User: The target is an extensin family protein from Fodinicurvata.

Target sequence: MRHLAILSALVLASCAGPQRDPARDMPPVSTERFNGVTIAELARNTEVCRAAFSLSHLEGRLLEHRPLQGGCGISNGVEVERTSISLNKEFRSTCQLAATFSVFEEKILQPAAERHFDQPVSRIDHWGTYACRNRNNRQAGSRSEHALANAIDIAGFRLQDGRSITVREDWNAGGSKEAFLREVHQGACQLFQGVIGPDGDRHHHDHFHFDMGRWRFCR

Starting binder: NELEKFIKELKKKFEKYGIPKNLQALLMFTISKGVKDGESFEEIRSEVDDLFDKYEKKKERNKRRRKRRDDDDDDDDDRRRRRRRRDDDDDFW

Co-folded model of the target and the binder:
Amino acid sequence: MRHLAILSALVLASCAGPQRDPARDMPPVSTERFNGVTIAELARNTEVCRAAFSLSHLEGRLLEHRPLQGGCGISNGVEVERTSISLNKEFRSTCQLAATFSVFEEKILQPAAERHFDQPVSRIDHWGTYACRNRNNRQAGSRSEHALANAIDIAGFRLQDGRSITVREDWNAGGSKEAFLREVHQGACQLFQGVIGPDGDRHHHDHFHFDMGRWRFCR
Amino acid sequence: NELEKFIKELKKKFEKYGIPKNLQALLMFTISKGVKDGESFEEIRSEVDDLFDKYEKKKERNKRRRKRRDDDDDDDDDRRRRRRRRDDDDDFW
């Protein structure tokens, strides 16, 4: 009879919500679509992704294909000037990153904003996508995807009413802003291949990292 | 069958109207995916038509955006006319 209480404690462990849950180490393969094409297929088919981007609501352009130089550069790239949400600046990325980012806005970000604040996100503050860095950085995997513009760093959001939410200030602040950021992080793990938030390591205390690399992780 | 006839006609449109190669790839992918998923010919045709509608709407939006830029940049009318550049579907934007 006392052993049933121990089993209940094991169930409570599943409700504790730490980021160490097995699901975070093995993110599911997304079935979400961008212009009728699954995210996985967009990542495998350059011309299909570029057409889907061009037909989308995203404002931007296709980039000229360029070979990598020293393992850096953008292959099958796009420039995104505006999504359904204003950006603090344009970005250049792989097509699959941009497409997945658009799905993330629609399926994760805006629904989370509605649930926690009863209003939409009006602006995304990002720190960019492309950075060609030599071997002196400390996170080779995360850095590798930025060398291909296959990753984006997200610092915060602005709500329609003008309130700001930042990863740095609000990840552990309690209340609706923390709950929103936690939901956004977990939702991103359903769509992107690699996701790192503040609990993943100390270098991400002030932003999210989202990438479309080959390795799947949710930290 | 109906699908083979549709594909043949669609490929004629690719050549006749200069449909961009990336759009051609998406259209053929859509058909192939529909067949693999067991969709009917009518479902596949509807998806292809929807993609063409999006393409036409995007072309019209891009034409309107170019026109507004030209009008906004018109402090010297003769200079703007001299620099007019026709965009067809060359880059598919």

Advisor: Every structure and every effect on binding here is a computed prediction, not a measurement.

User: The first step changes binder Leu26 to Ile and Phe29 to Asp. Leu26 rests on target Ala51, and Phe29 on target Val37, Glu41 and Val48. Does this disrupt association?

Advisor: Yes, predicted association is severely disrupted, with no reliable bound arrangement. Asp probably suits neither the greasy valines nor the acidic Glu41, though Ile may share the blame.

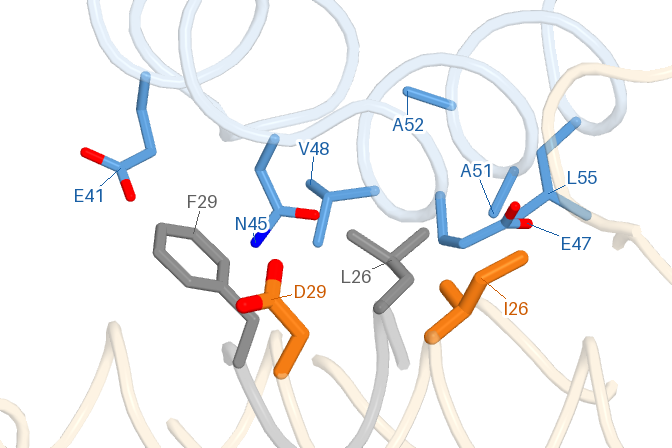
Leu26 to Ile and Phe29 to Asp, overlaid on the earlier pose near target Val48 and Ala51, with old side chains gray, new ones orange and target residues blue. Each close-up shows one of several predicted models, with close polar atoms joined by dashes; the text follows the consensus of the predictions, so the two can differ.

User: Binder Phe92 lies against target Ser54 and Leu55, and its backbone hydrogen-bonds to Ser54. Is complex formation favoured or disfavoured by Phe92 to His?

Advisor: Disfavoured, in the prediction, and the binder's placement becomes uncertain. The smaller, more polar ring is likely a poorer cover for Leu55.

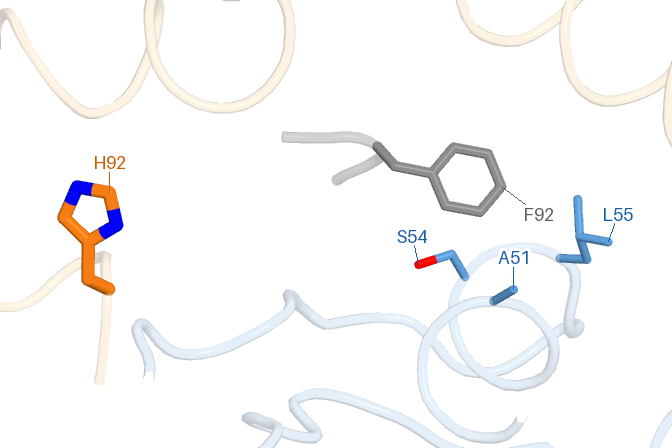
Phe92 to His, overlaid on the earlier pose beside target Ala51, Ser54 and Leu55.

User: Binder Lys58 hydrogen-bonds to the backbone of target Ser54 and Ser56. What happens to binding with Lys58 to Val?

Advisor: Predicted binding increases, making this the working design. Val58 sits against target Leu55, while binder Arg61 picks up the bond to the Ser56 backbone. The binder seems to gain hydrophobic contact at little polar cost.

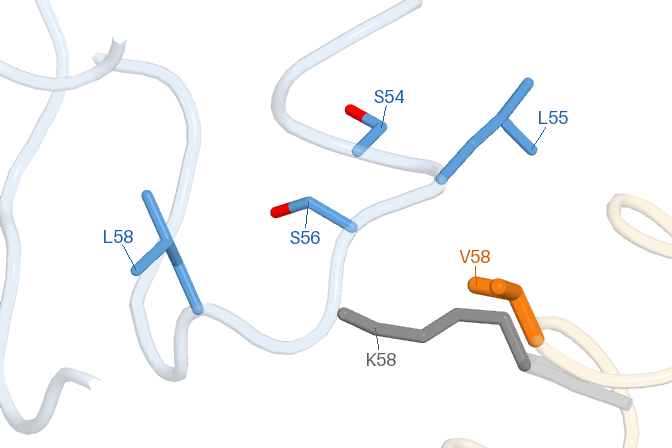
Lys58 to Val, with target Ser54, Leu55, Ser56 and Leu58.

User: Next is Phe29 to Tyr, at the binder ring touching target Val37, Glu41 and Val48. Is binding up, down or flat?

Advisor: Up, as modelled, and the change is kept. Tyr holds those contacts and hydrogen-bonds to the backbone of target Thr38, while binder Asp37 gains a salt bridge to target Arg33. The hydroxyl probably anchors a ring that already fits.

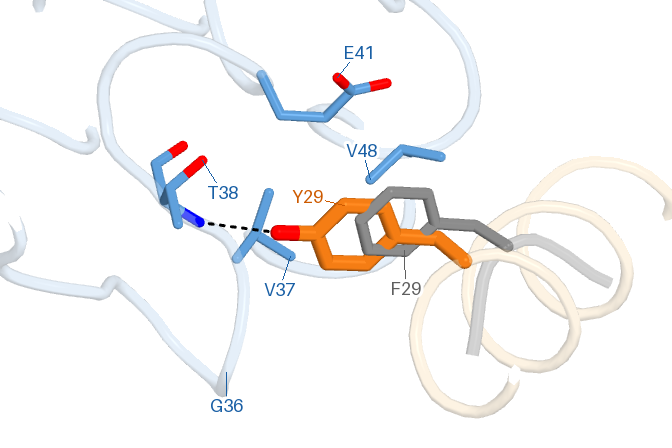
Phe29 to Tyr, with target Gly36, Val37, Thr38, Glu41 and Val48.

User: Binder Ala25 touches target Glu47, and Leu26 touches target Ala51. With Ala25 to Pro and Leu26 to Ala, should we expect improvement?

Advisor: No, expect a steep decline, with no dependable pose. Proline may distort the binder's second helix, and Ala offers less hydrophobic surface than Leu. Either could be responsible.

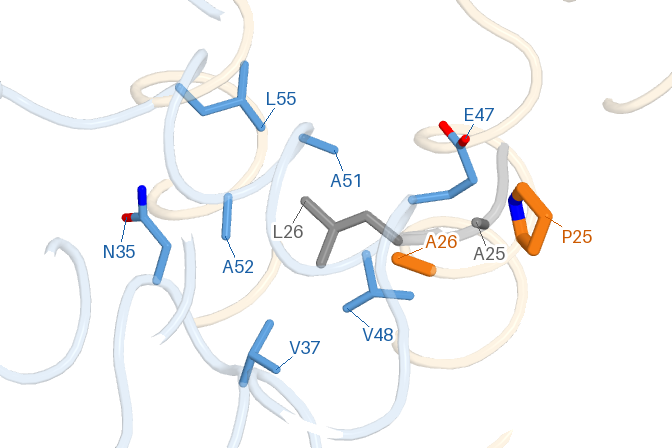
Ala25 to Pro and Leu26 to Ala, overlaid on the earlier pose near target Glu47, Val48 and Ala51.

User: Neither Thr30 nor Ser32 of the binder has a consistent target contact. Do Thr30 to Val and Ser32 to Arg disrupt association?

Advisor: No, predicted association is promoted, and both join the working design. Val30 meets target Gly36, and binder Leu51 now reaches target Leu55, while Arg32 finds no lasting partner. A methyl may suit the surface at Gly36 better than a hydroxyl, but this step cannot separate the two changes.

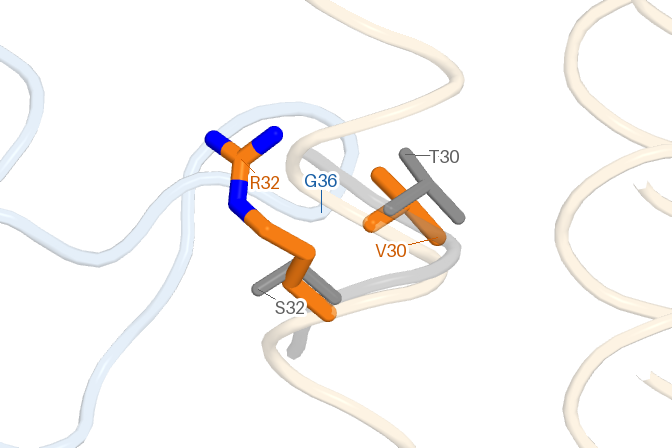
Thr30 to Val and Ser32 to Arg, with target Gly36.

User: Binder Lys54 hydrogen-bonds to target Asn35, while binder Arg80 has no regular contact. Is complex formation favoured by Lys54 to Thr with Arg80 to Asp?

Advisor: It is computed to be about the same, so neither is kept. Thr54 leans on target Leu55 in place of the Asn35 bond, binder Leu51 loses Leu55, and Asp80 stays unengaged. Gains and losses may cancel.

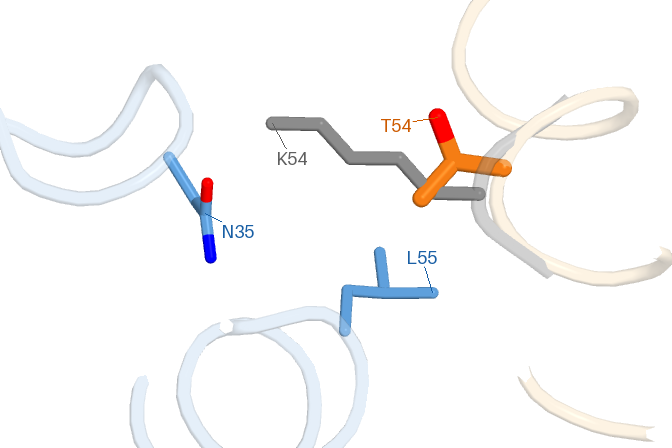
Lys54 to Thr, with target Asn35 and Leu55.

User: Binder Asn22 rests on target Glu47 and Ala51, and binder Asp77 has no stable contact. What happens with Asn22 to Ala and Asp77 to Asn?

Advisor: Predicted binding stays put, as does the working design. Ala22 retains Ala51, binder Ala25 takes up contact with target Glu47, and Asn77 remains unpartnered. The amide at 22 appears dispensable.

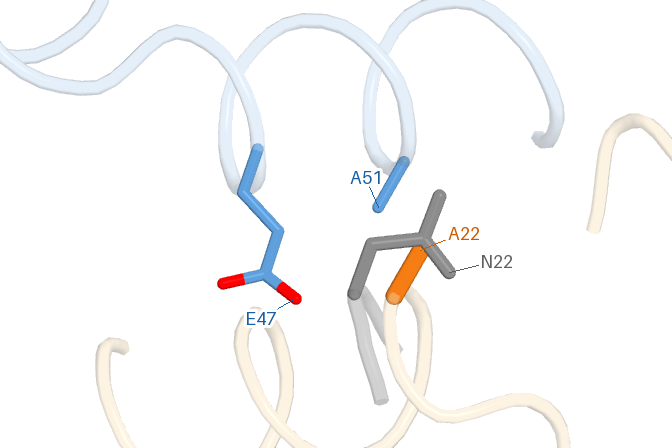
Asn22 to Ala, with target Glu47 and Ala51.

User: Now take that same Asn22 to Ile, along with the binder's own Glu47 to Ala. That glutamate only grazes target Arg33. Up, down or flat?

Advisor: Sharply down, in the prediction. The binder shifts, with Ile22 on target Arg50 and Ala51, and Ala47 out of steady contact. Binder Leu26 gains target Ala52, but binder Leu51 loses target Leu55. Branched Ile may crowd its site, though removing the acid could also matter.

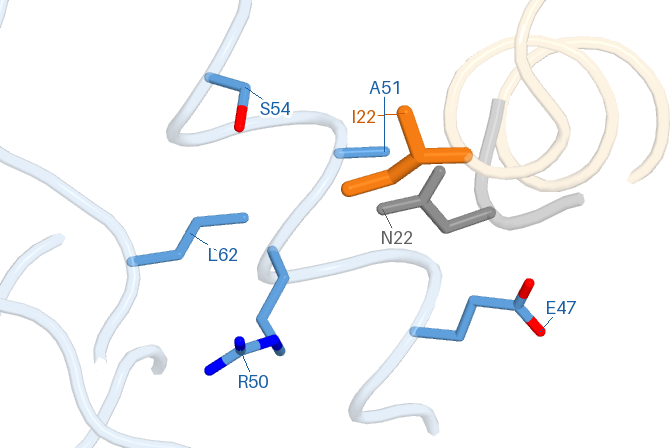
Asn22 to Ile, with target Glu47, Arg50, Ala51, Ser54 and Leu62.

User: Binder Trp93 lies across target Ser54, Leu55 and Leu62. If we pair Trp93 to Tyr with Asn22 to Phe, again beside target Glu47 and Ala51, should the binder improve?

Advisor: No, expect a large decline. The pose moves: Phe22 touches target Ala51, Ser54 and Leu55, while Tyr93 keeps only Ser54. Bulk at 22 and lost coverage of the leucines are both plausible causes.

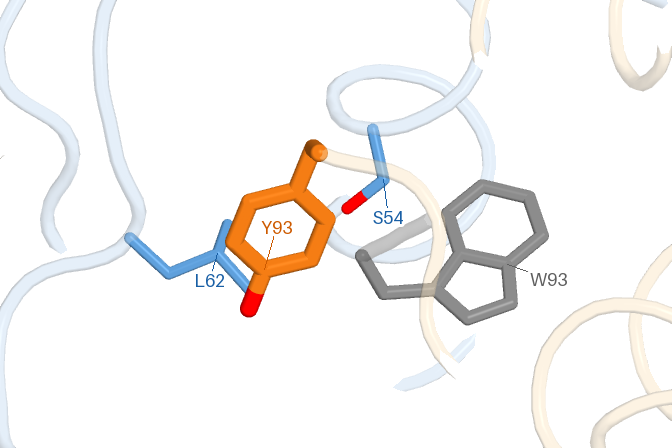
Trp93 to Tyr beside target Ser54 and Leu62, with the old binder overlaid on the new pose.

User: In the working design, binder Ala25 just brushes target Val48. Does Ala25 to Phe disrupt association?

Advisor: Yes, modelled association is badly disrupted. Phe25 reaches target Glu47 and Val48, but the binder is displaced. Its Arg61 gains a bond to the backbone of target His57, while its Asn22 loses target Glu47 and its Leu51 loses target Leu55. There is probably too little room for a ring.

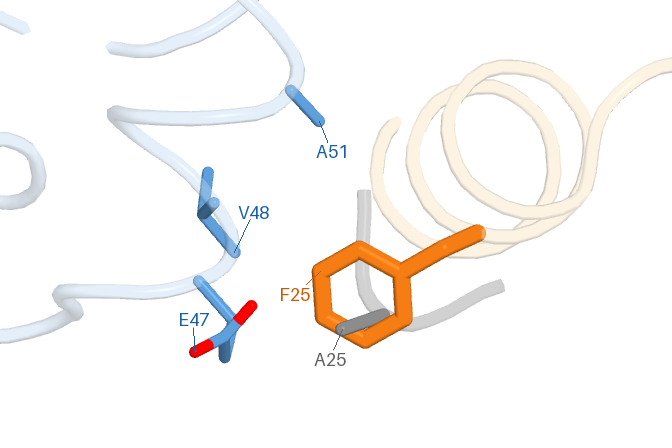
Ala25 to Phe, with target Glu47, Val48 and Ala51.

User: At that same spot by target Val48, is complex formation favoured or disfavoured by Ala25 to Lys?

Advisor: Disfavoured, as computed, though less than with Phe. Lys25 lies along target Glu47 and forms a salt bridge with it, so the contacts alone don't explain the decline. This position may simply need a small side chain.

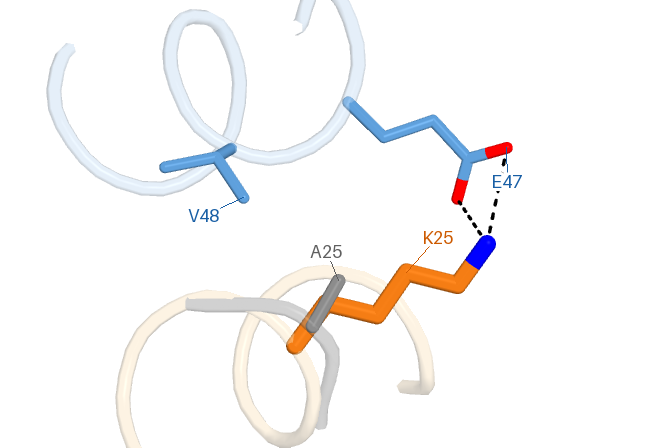
Ala25 to Lys, with target Glu47 and Val48.

User: Binder Lys33 touches target Arg33, putting two positive charges together, and binder Asp90 has no settled contact. What happens with Lys33 to Tyr and Asp90 to Asn?

Advisor: Predicted binding increases, and both are carried forward. Tyr33 lies against target Arg33 and Thr38, while Asn90 stays unengaged. Binder Glu47 replaces binder Asp37 in the salt bridge to Arg33, and Tyr29 loses target Val48. Trading repulsion for a ring against arginine plausibly helps, although Asn90 may contribute.

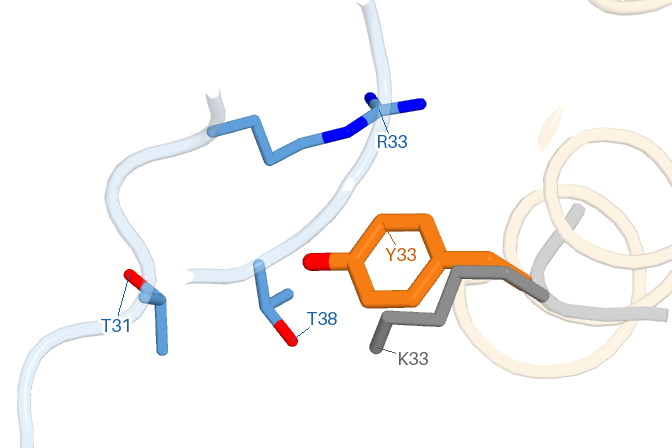
Lys33 to Tyr, with target Thr31, Arg33 and Thr38.

User: Binder Asn22 still rests on target Glu47 and Ala51, and binder Asp70 has no consistent contact. Up, down or flat for Asn22 to Lys with Asp70 to Ala?

Advisor: Down, by prediction. Lys22 keeps target Glu47 but loses Ala51 and nears the positive target Arg50, which may repel it. Ala70 finds no partner. Contact with target Leu55 is gained by binder Trp93 and lost by binder Lys54.

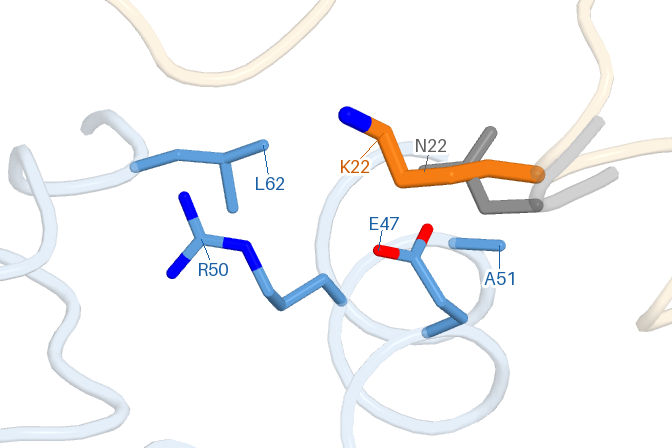
Asn22 to Lys, with target Glu47, Arg50, Ala51 and Leu62.

User: Binder Leu51 nestles against target Asn35 and Leu55. Should we expect improvement from Leu51 to Ser?

Advisor: No, expect a major decline, with no convincing bound pose. Small, polar Ser probably leaves a gap in the hydrophobic cluster around target Leu55.

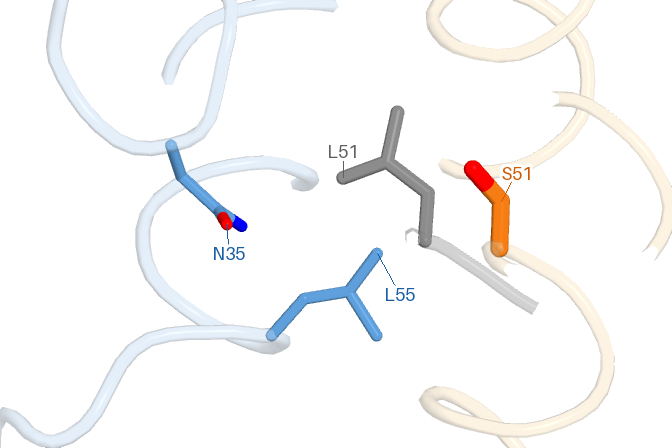
Leu51 to Ser, with target Asn35 and Leu55.

User: Does Asn22 to Lys on its own, at the contact with target Glu47 and Ala51, disrupt association?

Advisor: Yes, predicted association weakens even with binder Asp70 intact. Lys22 again keeps Glu47 and loses Ala51, and binder Lys54 again loses target Leu55. No close approach to target Arg50 appears this time, so a poor fit for the long side chain is a likelier shared cause than repulsion.

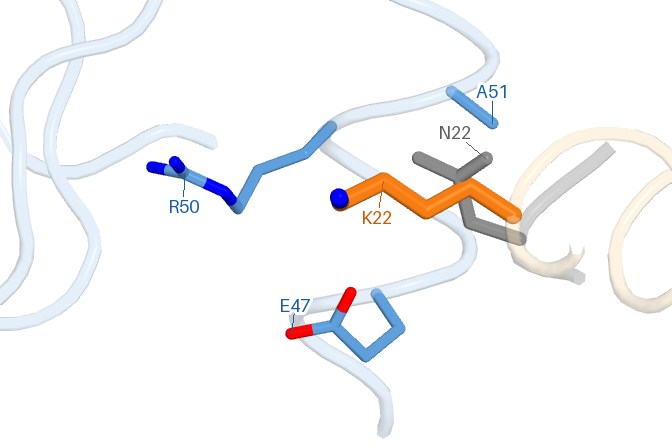
Asn22 to Lys, with target Glu47, Arg50 and Ala51.

User: Which design is best overall?

Advisor: The working design, carrying Phe29 to Tyr, Thr30 to Val, Ser32 to Arg, Lys33 to Tyr, Lys58 to Val and Asp90 to Asn. It is predicted to bind far better than the start, with a confidently modelled interface.

Final binder: NELEKFIKELKKKFEKYGIPKNLQALLMYVIRYGVKDGESFEEIRSEVDDLFDKYEKVKERNKRRRKRRDDDDDDDDDRRRRRRRRDDDNDFW

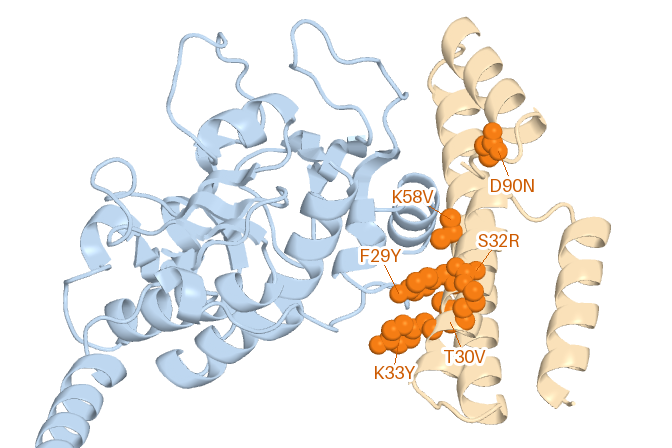
The final complex, with the target pale blue, the binder pale orange and side chains that differ from the start as orange spheres.

User: What does this target want from a binder?

Advisor: The predictions favour hydrophobic cover for target Leu55, supplied by binder Leu51, Tyr55, Val58 and Phe92, with binder Lys54 alongside bonding to target Asn35. On the second helix, they favour Leu26 against target Val48 and Ala51, Val30 against Gly36, and Tyr29, whose ring covers Val37 and whose hydroxyl can reach Thr38. Around target Arg33, they favour an uncharged ring at binder position 33 and nearby acids, here binder Glu39 and Glu47. The evidence for positions 26, 30 and 33 comes only from paired changes.

Facing target Glu47, Val48 and Ala51, they favour compact side chains: Asn or Ala at binder position 22, and Ala at 25. They argue against long or bulky residues at those two sites, even when a salt bridge forms, against polar replacements for binder Leu51 or Phe92, and more tentatively against an acid at 29 or a proline in that helix.